User: Which surface of this GIY-YIG domain-containing protein from Pseudomonadota does the antibody Fv cover?

Target: MDRARRKALTQFYKLALPPMGIYAVRNLANGRMLVDQSTNLTGALNRHRTELKLGSHRNKALMDDWRAHGDAGFVFEVLEKIEERPEPDFDYKAEMTRLLALWHTRVPPGSAASYL

Starting Fv: VH: EVQLLESGGGLVQPGGSLRLSCAASGFTFEDYAMSWVRQAPGKGLEWVSSIAIFDLFRYYADSVKGRFTISRDNSKNTLYLQMNSLRAEDTAVYYCARAAGSGSDSDSNTIVWGQGTTVTVSS VL: QAVLTQPASLSASPGASASLTCTLRSGNKDSEPSMYWYQQKPGSPPQYLLRYISDSHKQQGSGVPSRFSGSKDASANAGILLISGLQSEDEADYYCMIFHSDGQVFGGGTKLTVL

Backbone model:
């Protein structure tokens, strides 16, 4: 595959694919966070917001805090986007796992700081 | 019973520094976000700074950014506010407030206030 | 960048009702924050009264009489603190507050006089 064709395919995927990386749902009143990874950041954040608005979100602590504070009491944010890399064999899954692990050292699952 | 006791206020010249403390008792201190709120003489309430359940997330009003530092010591149940480069407009009663906590019990979203400590910045 | 605006003063007679408004101006018109209300008497710290976002999601502060209640006027983008059966001890300053992106926003306060 020549260089020009590879560049064109890369640009097509970049335009067609949703961004991936690490996101958060953060409680503005106390700073408690849900921090997780997604290959579709926009879709993941929209799903969380929709499930909370419908009252069907399965995370009980997050659902309870949503009822107390409402939509305006939360920020739905991207913490890190994984940028396209020039290496053709770059392991995006491994990089996403590494980034999530770093975030979870600051916001440990099972702790009072985390909804996970 | 929940108690918050501020200390460290006083008279200071412009450009000076003070460190406020807030001793907390009657609740699990580490489970609650904490705030400083001030009230200038004859004025309303003004939020100054907050610190999340852990001390990793600290927030400041624009008027104090770069001059004030909020911190907490969960082992001593104590909240702090380091105030540097003080100005006349920082003159106020400073309240320690227990903000929202972690959990869904009836107390976790109730804000509790201390009695306040007075800071006067004057030449 | 949210701003809460309250009338500076309000007067009402004993036994009547007072309706204290707190108008929110924000860039995010799709969000409705939970509104917190505080009472402050001269020489004392503020005290928590209640929070309100909807009739199904509200909280009364411990020991706060039921004659204090919250509501909202969606058309005016305003929270309302209703005090019914006014008593002389209700004379105080009243503040509204919301959480926003990186902090808290207080209204300017309303001085309620009971005459």
């Amino acid at each position: 595959m020549d260089r020009a064709r590879r560049k064109a395919l890369t640009q097509f995927y970049k335009l067609a694919l949703p961004p991936m990386g690490i996101y958060a749902v953060r409680n503005l009143a106390n700073g408690r966070m849900l921090v997780d990874q997604s290959t579709n950041l926009t879709g993941a954040l929209n799903r969380h917001r929709t499930e909370l608005k419908l009252g069907s979100h399965r995370n009980k602590a997050l659902m309870d805090d949503w009822r107390a504070h409402g939509d305006a009491g939360f920020v739905f944010e991207v913490l890190e986007k994984i940028e396209e890399r020039p290496e053709p064999d770059f392991d995006y899954k491994a990089e996403m796992t590494r980034l999530l692990a770093l975030w979870h050292t600051r916001v440990p699952p099972g702790s009072a700081a985390s909804y996970l | 019973e929940v108690q918050l006791l501020e200390s460290g206020g006083g008279l200071v010249q412009p450009g000076g520094s003070l460190r406020l403390s807030c001793a907390a008792s009657g609740f699990t201190f580490e489970d609650y976000a904490m705030s400083w709120v001030r009230q200038a003489p004859g004025k309303g309430l003004e939020w100054v700074s907050s610190i999340a359940i852990f001390d990793l997330f600290r927030y400041y009003a624009d008027s104090v950014k770069g001059r004030f530092t909020i911190s907490r010591d969960n082992s001593k149940n104590t909240l702090y506010l380091q105030m540097n480069s003080l100005r006349a407009e920082d003159t106020a009663v400073y309240y320690c407030a227990r903000a929202a906590g972690s959990g869904s019990d009836s107390d976790s979203n109730t804000i509790v206030w201390g009695q306040g400590t007075t800071v006067t910045v004057s030449s | 960048q949210a701003v809460l605006t309250q009338p500076a003063s309000l007067s009402a007679s004993p036994g009547a009702s007072a309706s204290l408004t707190c108008t929110l101006r924000s860039g995010n018109k799709d969000s409705e924050p939970s509104m917190y209300w505080y009472q402050q008497k001269p020489g004392s710290p503020p005290q928590y009264l209640l929070r309100y976002i909807s009739d199904s999601h509200k909280q009364q502060g411990s020991g706060v009489p039921s004659r204090f209640s919250g509501s909202k006027d969606a058309s005016a983008n305003a929270g309302i603190l209703l005090i019914s059966g006014l008593q002389s001890e209700d004379e105080a300053d009243y503040y509204c507050m919301i959480f926003h992106s990186d902090g808290q926003v207080f209204g300017g306060g309303t001085k309620l006089t009971v005459l």

Advisor: It covers a loop between two strands, the end of a neighboring helix and a patch near the target's C-terminus. All structures and binding effects here are predicted by computation, not measured in a laboratory. Numbering runs sequentially along each chain and follows no antibody scheme.

User: Each step is compared with the reference, the best design so far. What does heavy-chain Asn109Thr do?

Advisor: Asn109, in CDR-H3, hydrogen-bonds to target His69. With threonine, predicted affinity decreases. The variant cannot be placed reliably, but the shorter reach of threonine's polar group may cost that bond.

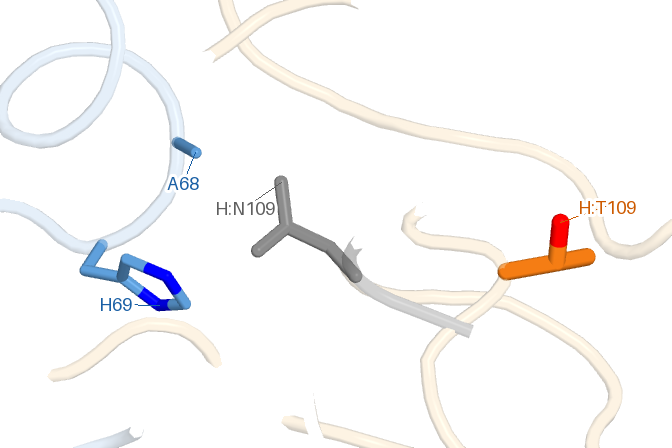
Heavy-chain Asn109Thr is overlaid on the earlier pose, with the old side chain gray, the new one orange and target Ala68 and His69 blue. Only one of the repeated predictions is pictured each time, with dashes for its possible hydrogen bonds; a bond that most other predictions lack is treated as absent in the text.

User: And light-chain Ile53Val?

Advisor: This CDR-L2 isoleucine grazes target Arg67, His69 and Gly70. The mutation is predicted to be damaging. No dependable structure emerges, though valine may be too short to cover the helix end.

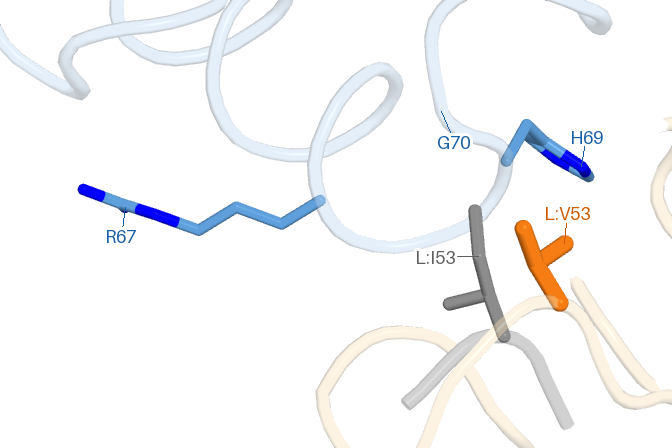
Light-chain Ile53Val is shown with target Arg67, His69 and Gly70.

User: What about heavy-chain Ser104Met?

Advisor: Ser104, in CDR-H3, rests against target Asp64. Predicted affinity decreases, and the new contacts are uncertain. A long, nonpolar side chain is plausibly a poor neighbor for a carboxylate.

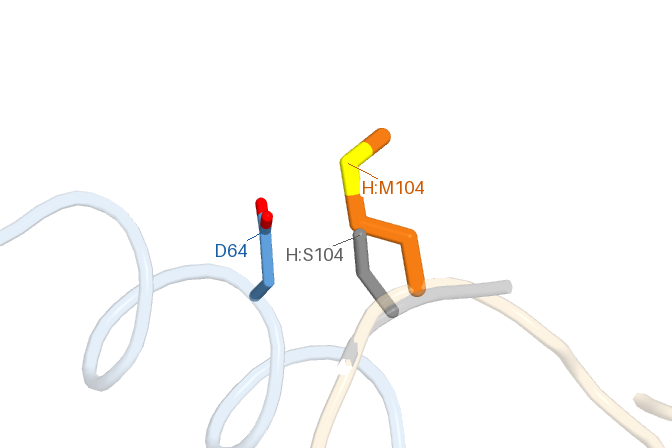
Heavy-chain Ser104Met is shown with target Asp64.

User: How does heavy-chain Ala100Ser fare?

Advisor: Ala100, also in CDR-H3, lies against target Ala29. Serine is predicted to be tolerated, with about the same result, so the reference stays. It keeps that contact, probably because it is nearly as small.

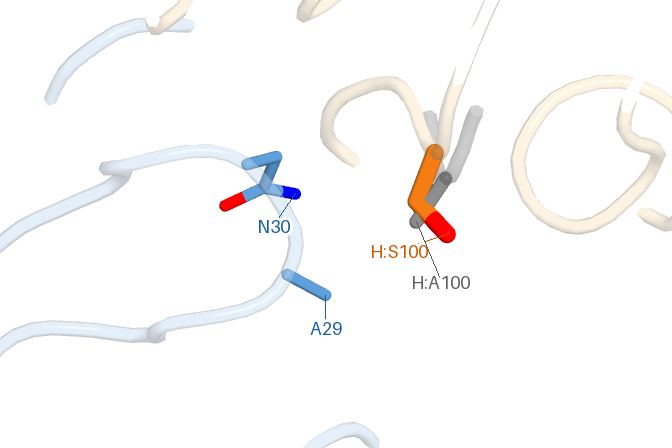
Heavy-chain Ala100Ser appears beside target Ala29 and Asn30.

User: What happens with heavy-chain Ala33Arg + Tyr59Phe?

Advisor: Ala33 in CDR-H1 sits against target Asn30, and Tyr59 in CDR-H2 hydrogen-bonds to target Arg26. The pair is predicted to be damaging and leaves the binding geometry unclear. Arginine may crowd the target loop, and phenylalanine lacks the bonding hydroxyl, but their effects cannot be separated.

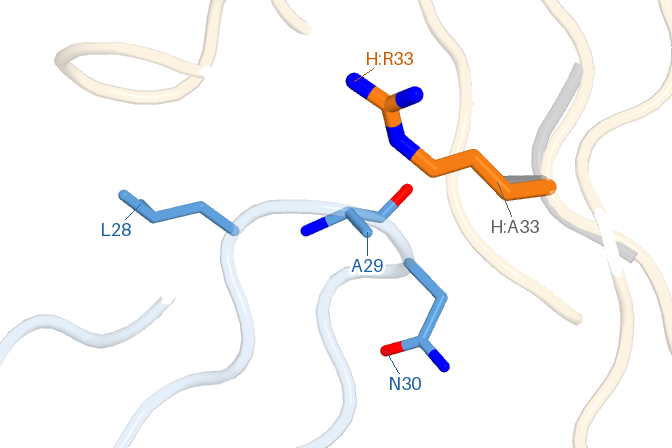
Heavy-chain Ala33Arg is overlaid on the earlier pose with target Leu28, Ala29 and Asn30.

User: And light-chain Asp102Tyr?

Advisor: Asp102, in CDR-L3, only brushes target Arg26. Predicted affinity decreases, with no trustworthy model of the complex. Losing a negative charge near arginine could matter, as could the ring's bulk.

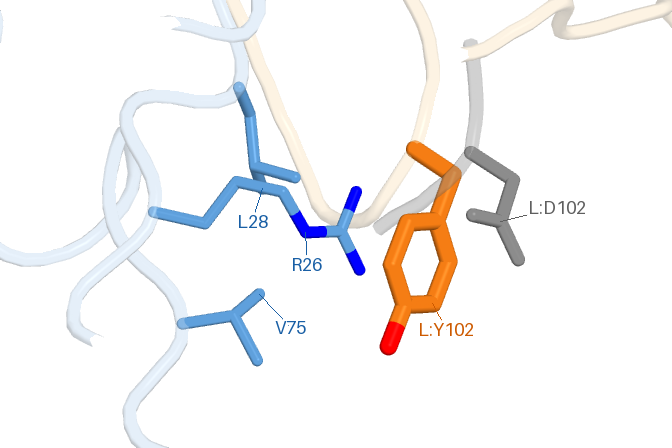
Light-chain Asp102Tyr is shown with target Arg26, Leu28 and Val75.

User: What does heavy-chain Ala33Ser do?

Advisor: It replaces the alanine lying against target Asn30 and is predicted to be damaging. Serine's contacts are unresolved. The site may be too snug for even an added hydroxyl.

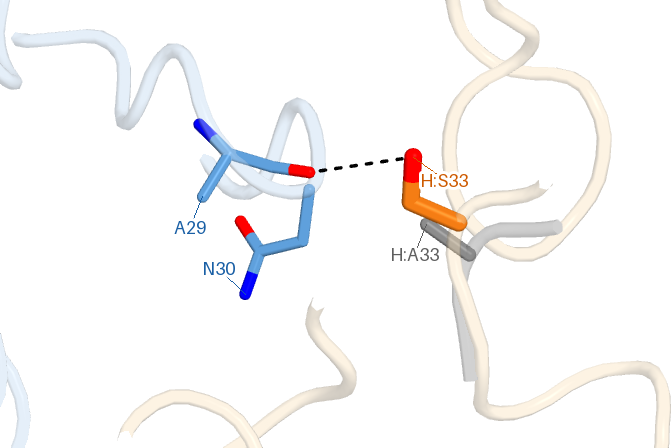
Heavy-chain Ala33Ser appears beside target Ala29 and Asn30.

User: How about light-chain Glu32Ile?

Advisor: Glu32, in CDR-L1, hardly reaches target Ala72. Predicted affinity increases, and this becomes the reference. Ile32 makes no consistent target contact itself. Elsewhere, heavy-chain Ser102 gains a backbone hydrogen bond to target Arg32, and light-chain Ile53 settles against target His69. Light-chain Tyr36 loses its bond to that histidine, and light-chain Arg51 stops packing against target Ala68. The benefit may be indirect, as these contacts do not clearly explain it.

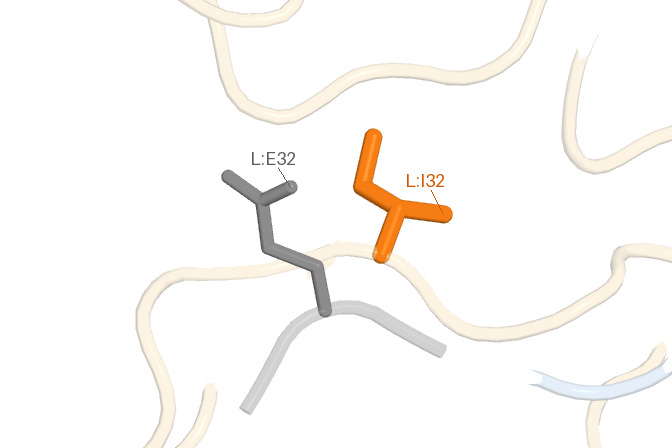
Light-chain Glu32Ile is shown with no target residue close enough to draw.

User: What about light-chain Tyr36Leu?

Advisor: This CDR-L1 tyrosine now only skims target His69. Leucine is predicted to be severely damaging, and the complex cannot be modelled with confidence. So faint a contact hardly explains the loss; the ring may instead support the surrounding binder loops.

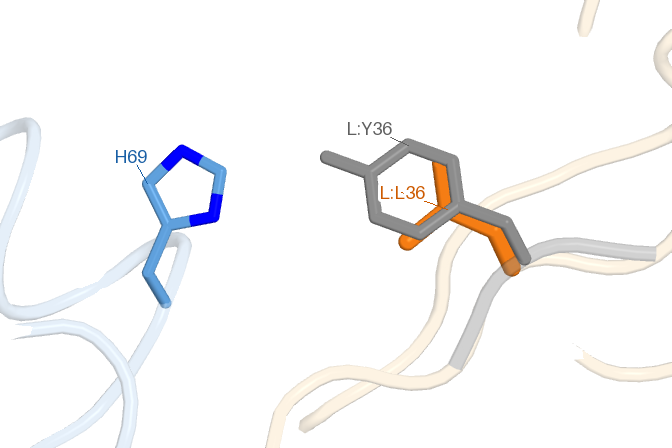
Light-chain Tyr36Leu is shown with target His69.

User: And heavy-chain Phe54Pro?

Advisor: Phe54, in CDR-H2, lies over target Ala112 and Ala113. Proline is predicted to be advantageous and joins the reference. It touches target Gly31 and Ala113. Heavy-chain Ile53 trades contact with target Arg32 for Ala112, and heavy-chain Leu56 meets target Arg106. A compact, rigid residue may let its neighbors seat better.

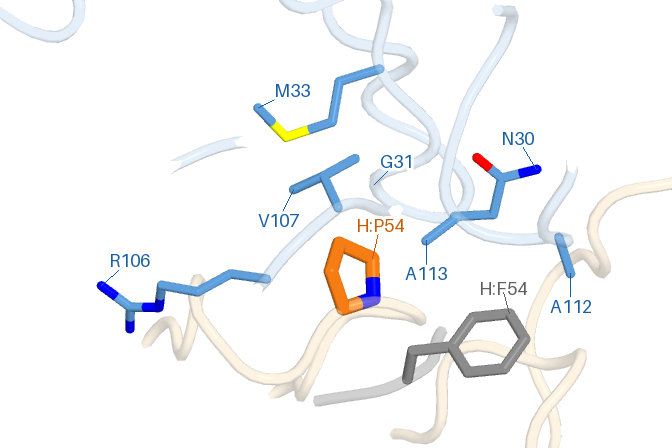
Heavy-chain Phe54Pro appears among target residues including Gly31, Arg106, Ala112 and Ala113.

User: How does light-chain Ser34Lys fare?

Advisor: Ser34, in CDR-L1, hydrogen-bonds to the backbone of target Ala68. Predicted affinity decreases sharply. No reliable arrangement emerges, but lysine is probably too long for a position so close to the helix.

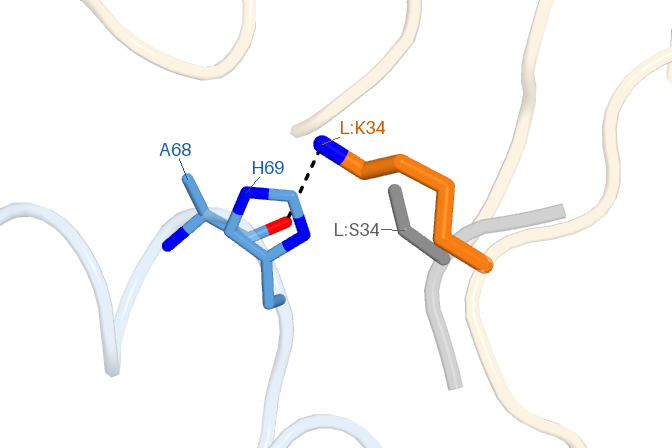
Light-chain Ser34Lys is shown with target Ala68 and His69.

User: What does light-chain His57Asp do?

Advisor: His57, in CDR-L2, leans on target Arg67. Aspartate is predicted to be highly damaging, and its placement is uncertain. Although an acid could pair with arginine, the ring's packing surface may matter more here.

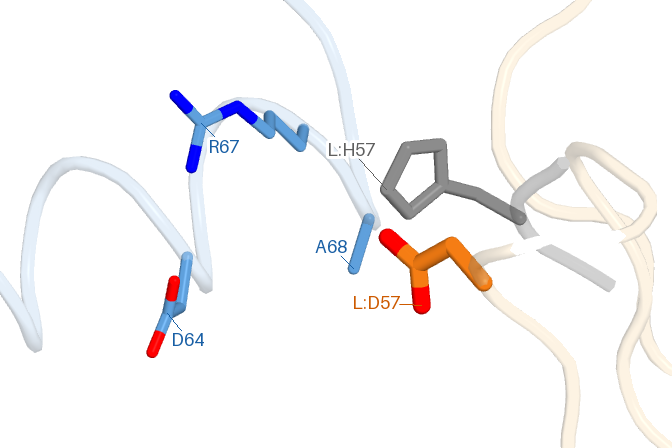
Light-chain His57Asp appears beside target Asp64, Arg67 and Ala68.

User: What about heavy-chain Ala100Pro + light-chain His100Gly?

Advisor: The alanine contacts target Ala29, while the CDR-L3 histidine grazes target Leu28. Predicted affinity increases, and both mutations enter the reference. Proline touches target Ala29 and His69, while glycine still only grazes Leu28.

In the heavy chain, Phe57 gains contact with target Trp103, and Pro54 leaves target Gly31. Heavy-chain Ser102 forms hydrogen bonds to target Arg32 and Asp65, giving up its backbone bond to Arg32 and its contact with Ala112. Proline may brace CDR-H3 between the target's loop and helix, but neither mutation can be credited alone.

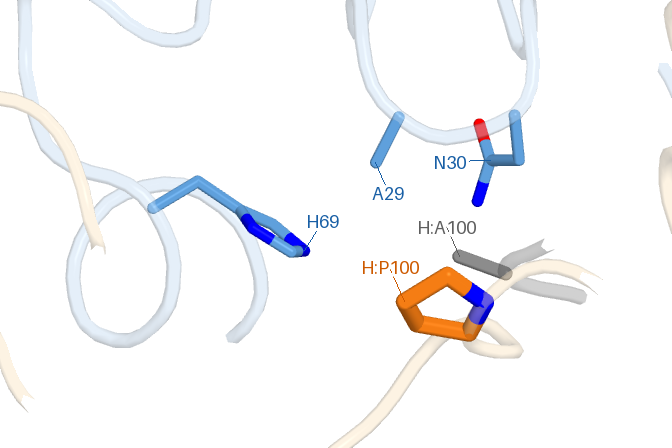
Heavy-chain Ala100Pro is shown with target Ala29, Asn30 and His69.

User: And light-chain Pro33Tyr + Ser34Ala?

Advisor: In CDR-L1, Pro33 rests on target Ala72, while Ser34 bonds to the target's Ala68 backbone and touches His69. Predicted affinity decreases greatly, leaving no dependable structure. Alanine lacks the bonding hydroxyl, and tyrosine may crowd or reshape the loop; either could be responsible.

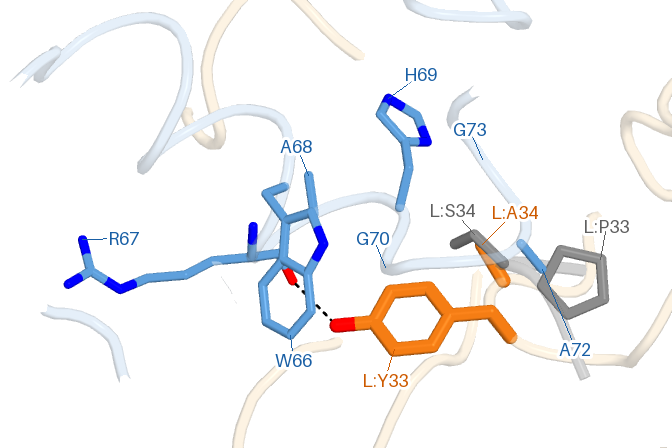
Light-chain Pro33Tyr + Ser34Ala appears with target residues including Ala68, His69 and Ala72.

User: What happens with heavy-chain Pro54Lys + light-chain His57Pro?

Advisor: Pro54 contacts target Ala113, and His57 contacts target Arg67. Together the mutations are predicted to be damaging. Lysine keeps the Ala113 contact, but the new proline has no lasting partner on the target. Heavy-chain Phe57 also shifts from target Trp103 to Arg26. Lost histidine packing, a looser CDR-H2 or both could account for the result.

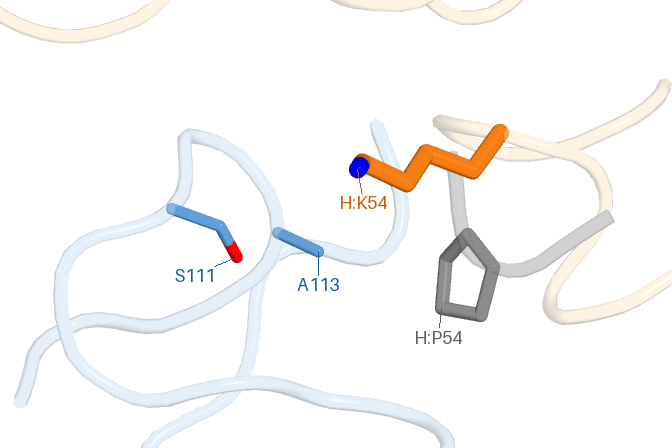
Heavy-chain Pro54Lys is shown near target Ser111 and Ala113, with the old binder overlaid on the new pose.

User: How about light-chain Ile53Leu?

Advisor: In the reference, Ile53 lightly brushes target Arg67 through Gly70. Predicted affinity is essentially unchanged, so leucine is not carried forward. It lies against target His69 and Gly70, and heavy-chain Pro54 regains target Gly31. Leucine may preserve bulk that valine lacks, though the added contacts bring no clear gain.

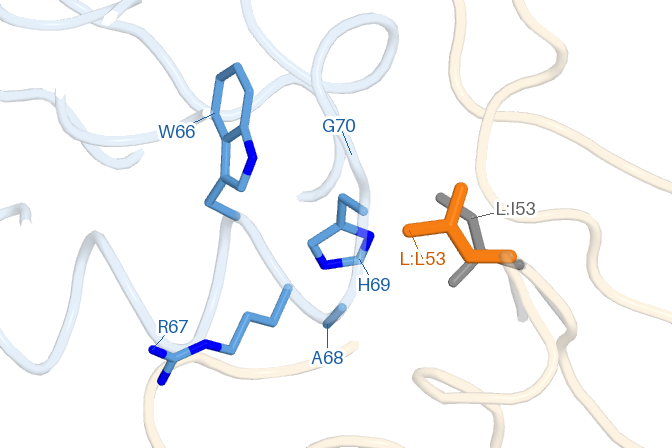
Light-chain Ile53Leu appears beside target Trp66 through Gly70.

User: And heavy-chain Ile53Arg?

Advisor: This CDR-H2 isoleucine shares a backbone-to-backbone hydrogen bond with target Asn30 and nestles against Asn30, Ala112 and Ala113. Arginine is predicted to be damaging. Only the Ala113 contact survives, suggesting that the long, charged side chain fits poorly and displaces the backbone.

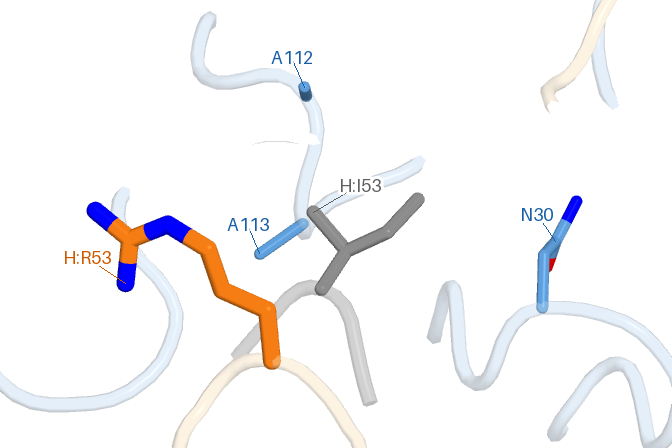
Heavy-chain Ile53Arg is shown with target Asn30, Ala112 and Ala113.

User: Which design comes out best overall?

Advisor: It carries heavy-chain Phe54Pro + Ala100Pro and light-chain Glu32Ile + His100Gly. Predicted affinity increases greatly over the start, and the interface is modelled with moderate confidence.

Final Fv: VH: EVQLLESGGGLVQPGGSLRLSCAASGFTFEDYAMSWVRQAPGKGLEWVSSIAIPDLFRYYADSVKGRFTISRDNSKNTLYLQMNSLRAEDTAVYYCARAPGSGSDSDSNTIVWGQGTTVTVSS VL: QAVLTQPASLSASPGASASLTCTLRSGNKDSIPSMYWYQQKPGSPPQYLLRYISDSHKQQGSGVPSRFSGSKDASANAGILLISGLQSEDEADYYCMIFGSDGQVFGGGTKLTVL

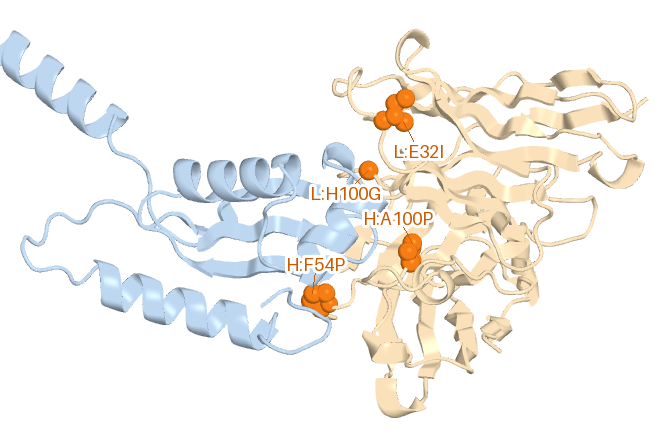
The final complex shows the target in pale blue, the binder in pale orange and the side chains that differ from the start as orange spheres.

User: What does this target want from a binder?

Advisor: Around target Ala29 and Asn30, the predictions favor a close fit from heavy-chain Ala33, Ile53 and a compact residue at 100, where proline succeeds alongside light-chain Gly100. Heavy-chain Pro54, Leu56 and Phe57 offer nonpolar surface to the C-terminal patch, while heavy-chain Ser102 hydrogen-bonds to target Asn30, Arg32 and Asp65.

Near the target's helix end, they favor light-chain Pro33, a small hydrogen-bond donor at 34, the rings of Tyr36 and His57, isoleucine or leucine at 53, and isoleucine over glutamate at 32.

They disfavor long side chains at heavy-chain 53 and 104 or light-chain 34, an acid at light-chain 57 and tyrosine at light-chain 102. Even modest changes, such as heavy-chain Ala33Ser or Asn109Thr, are predicted to be damaging.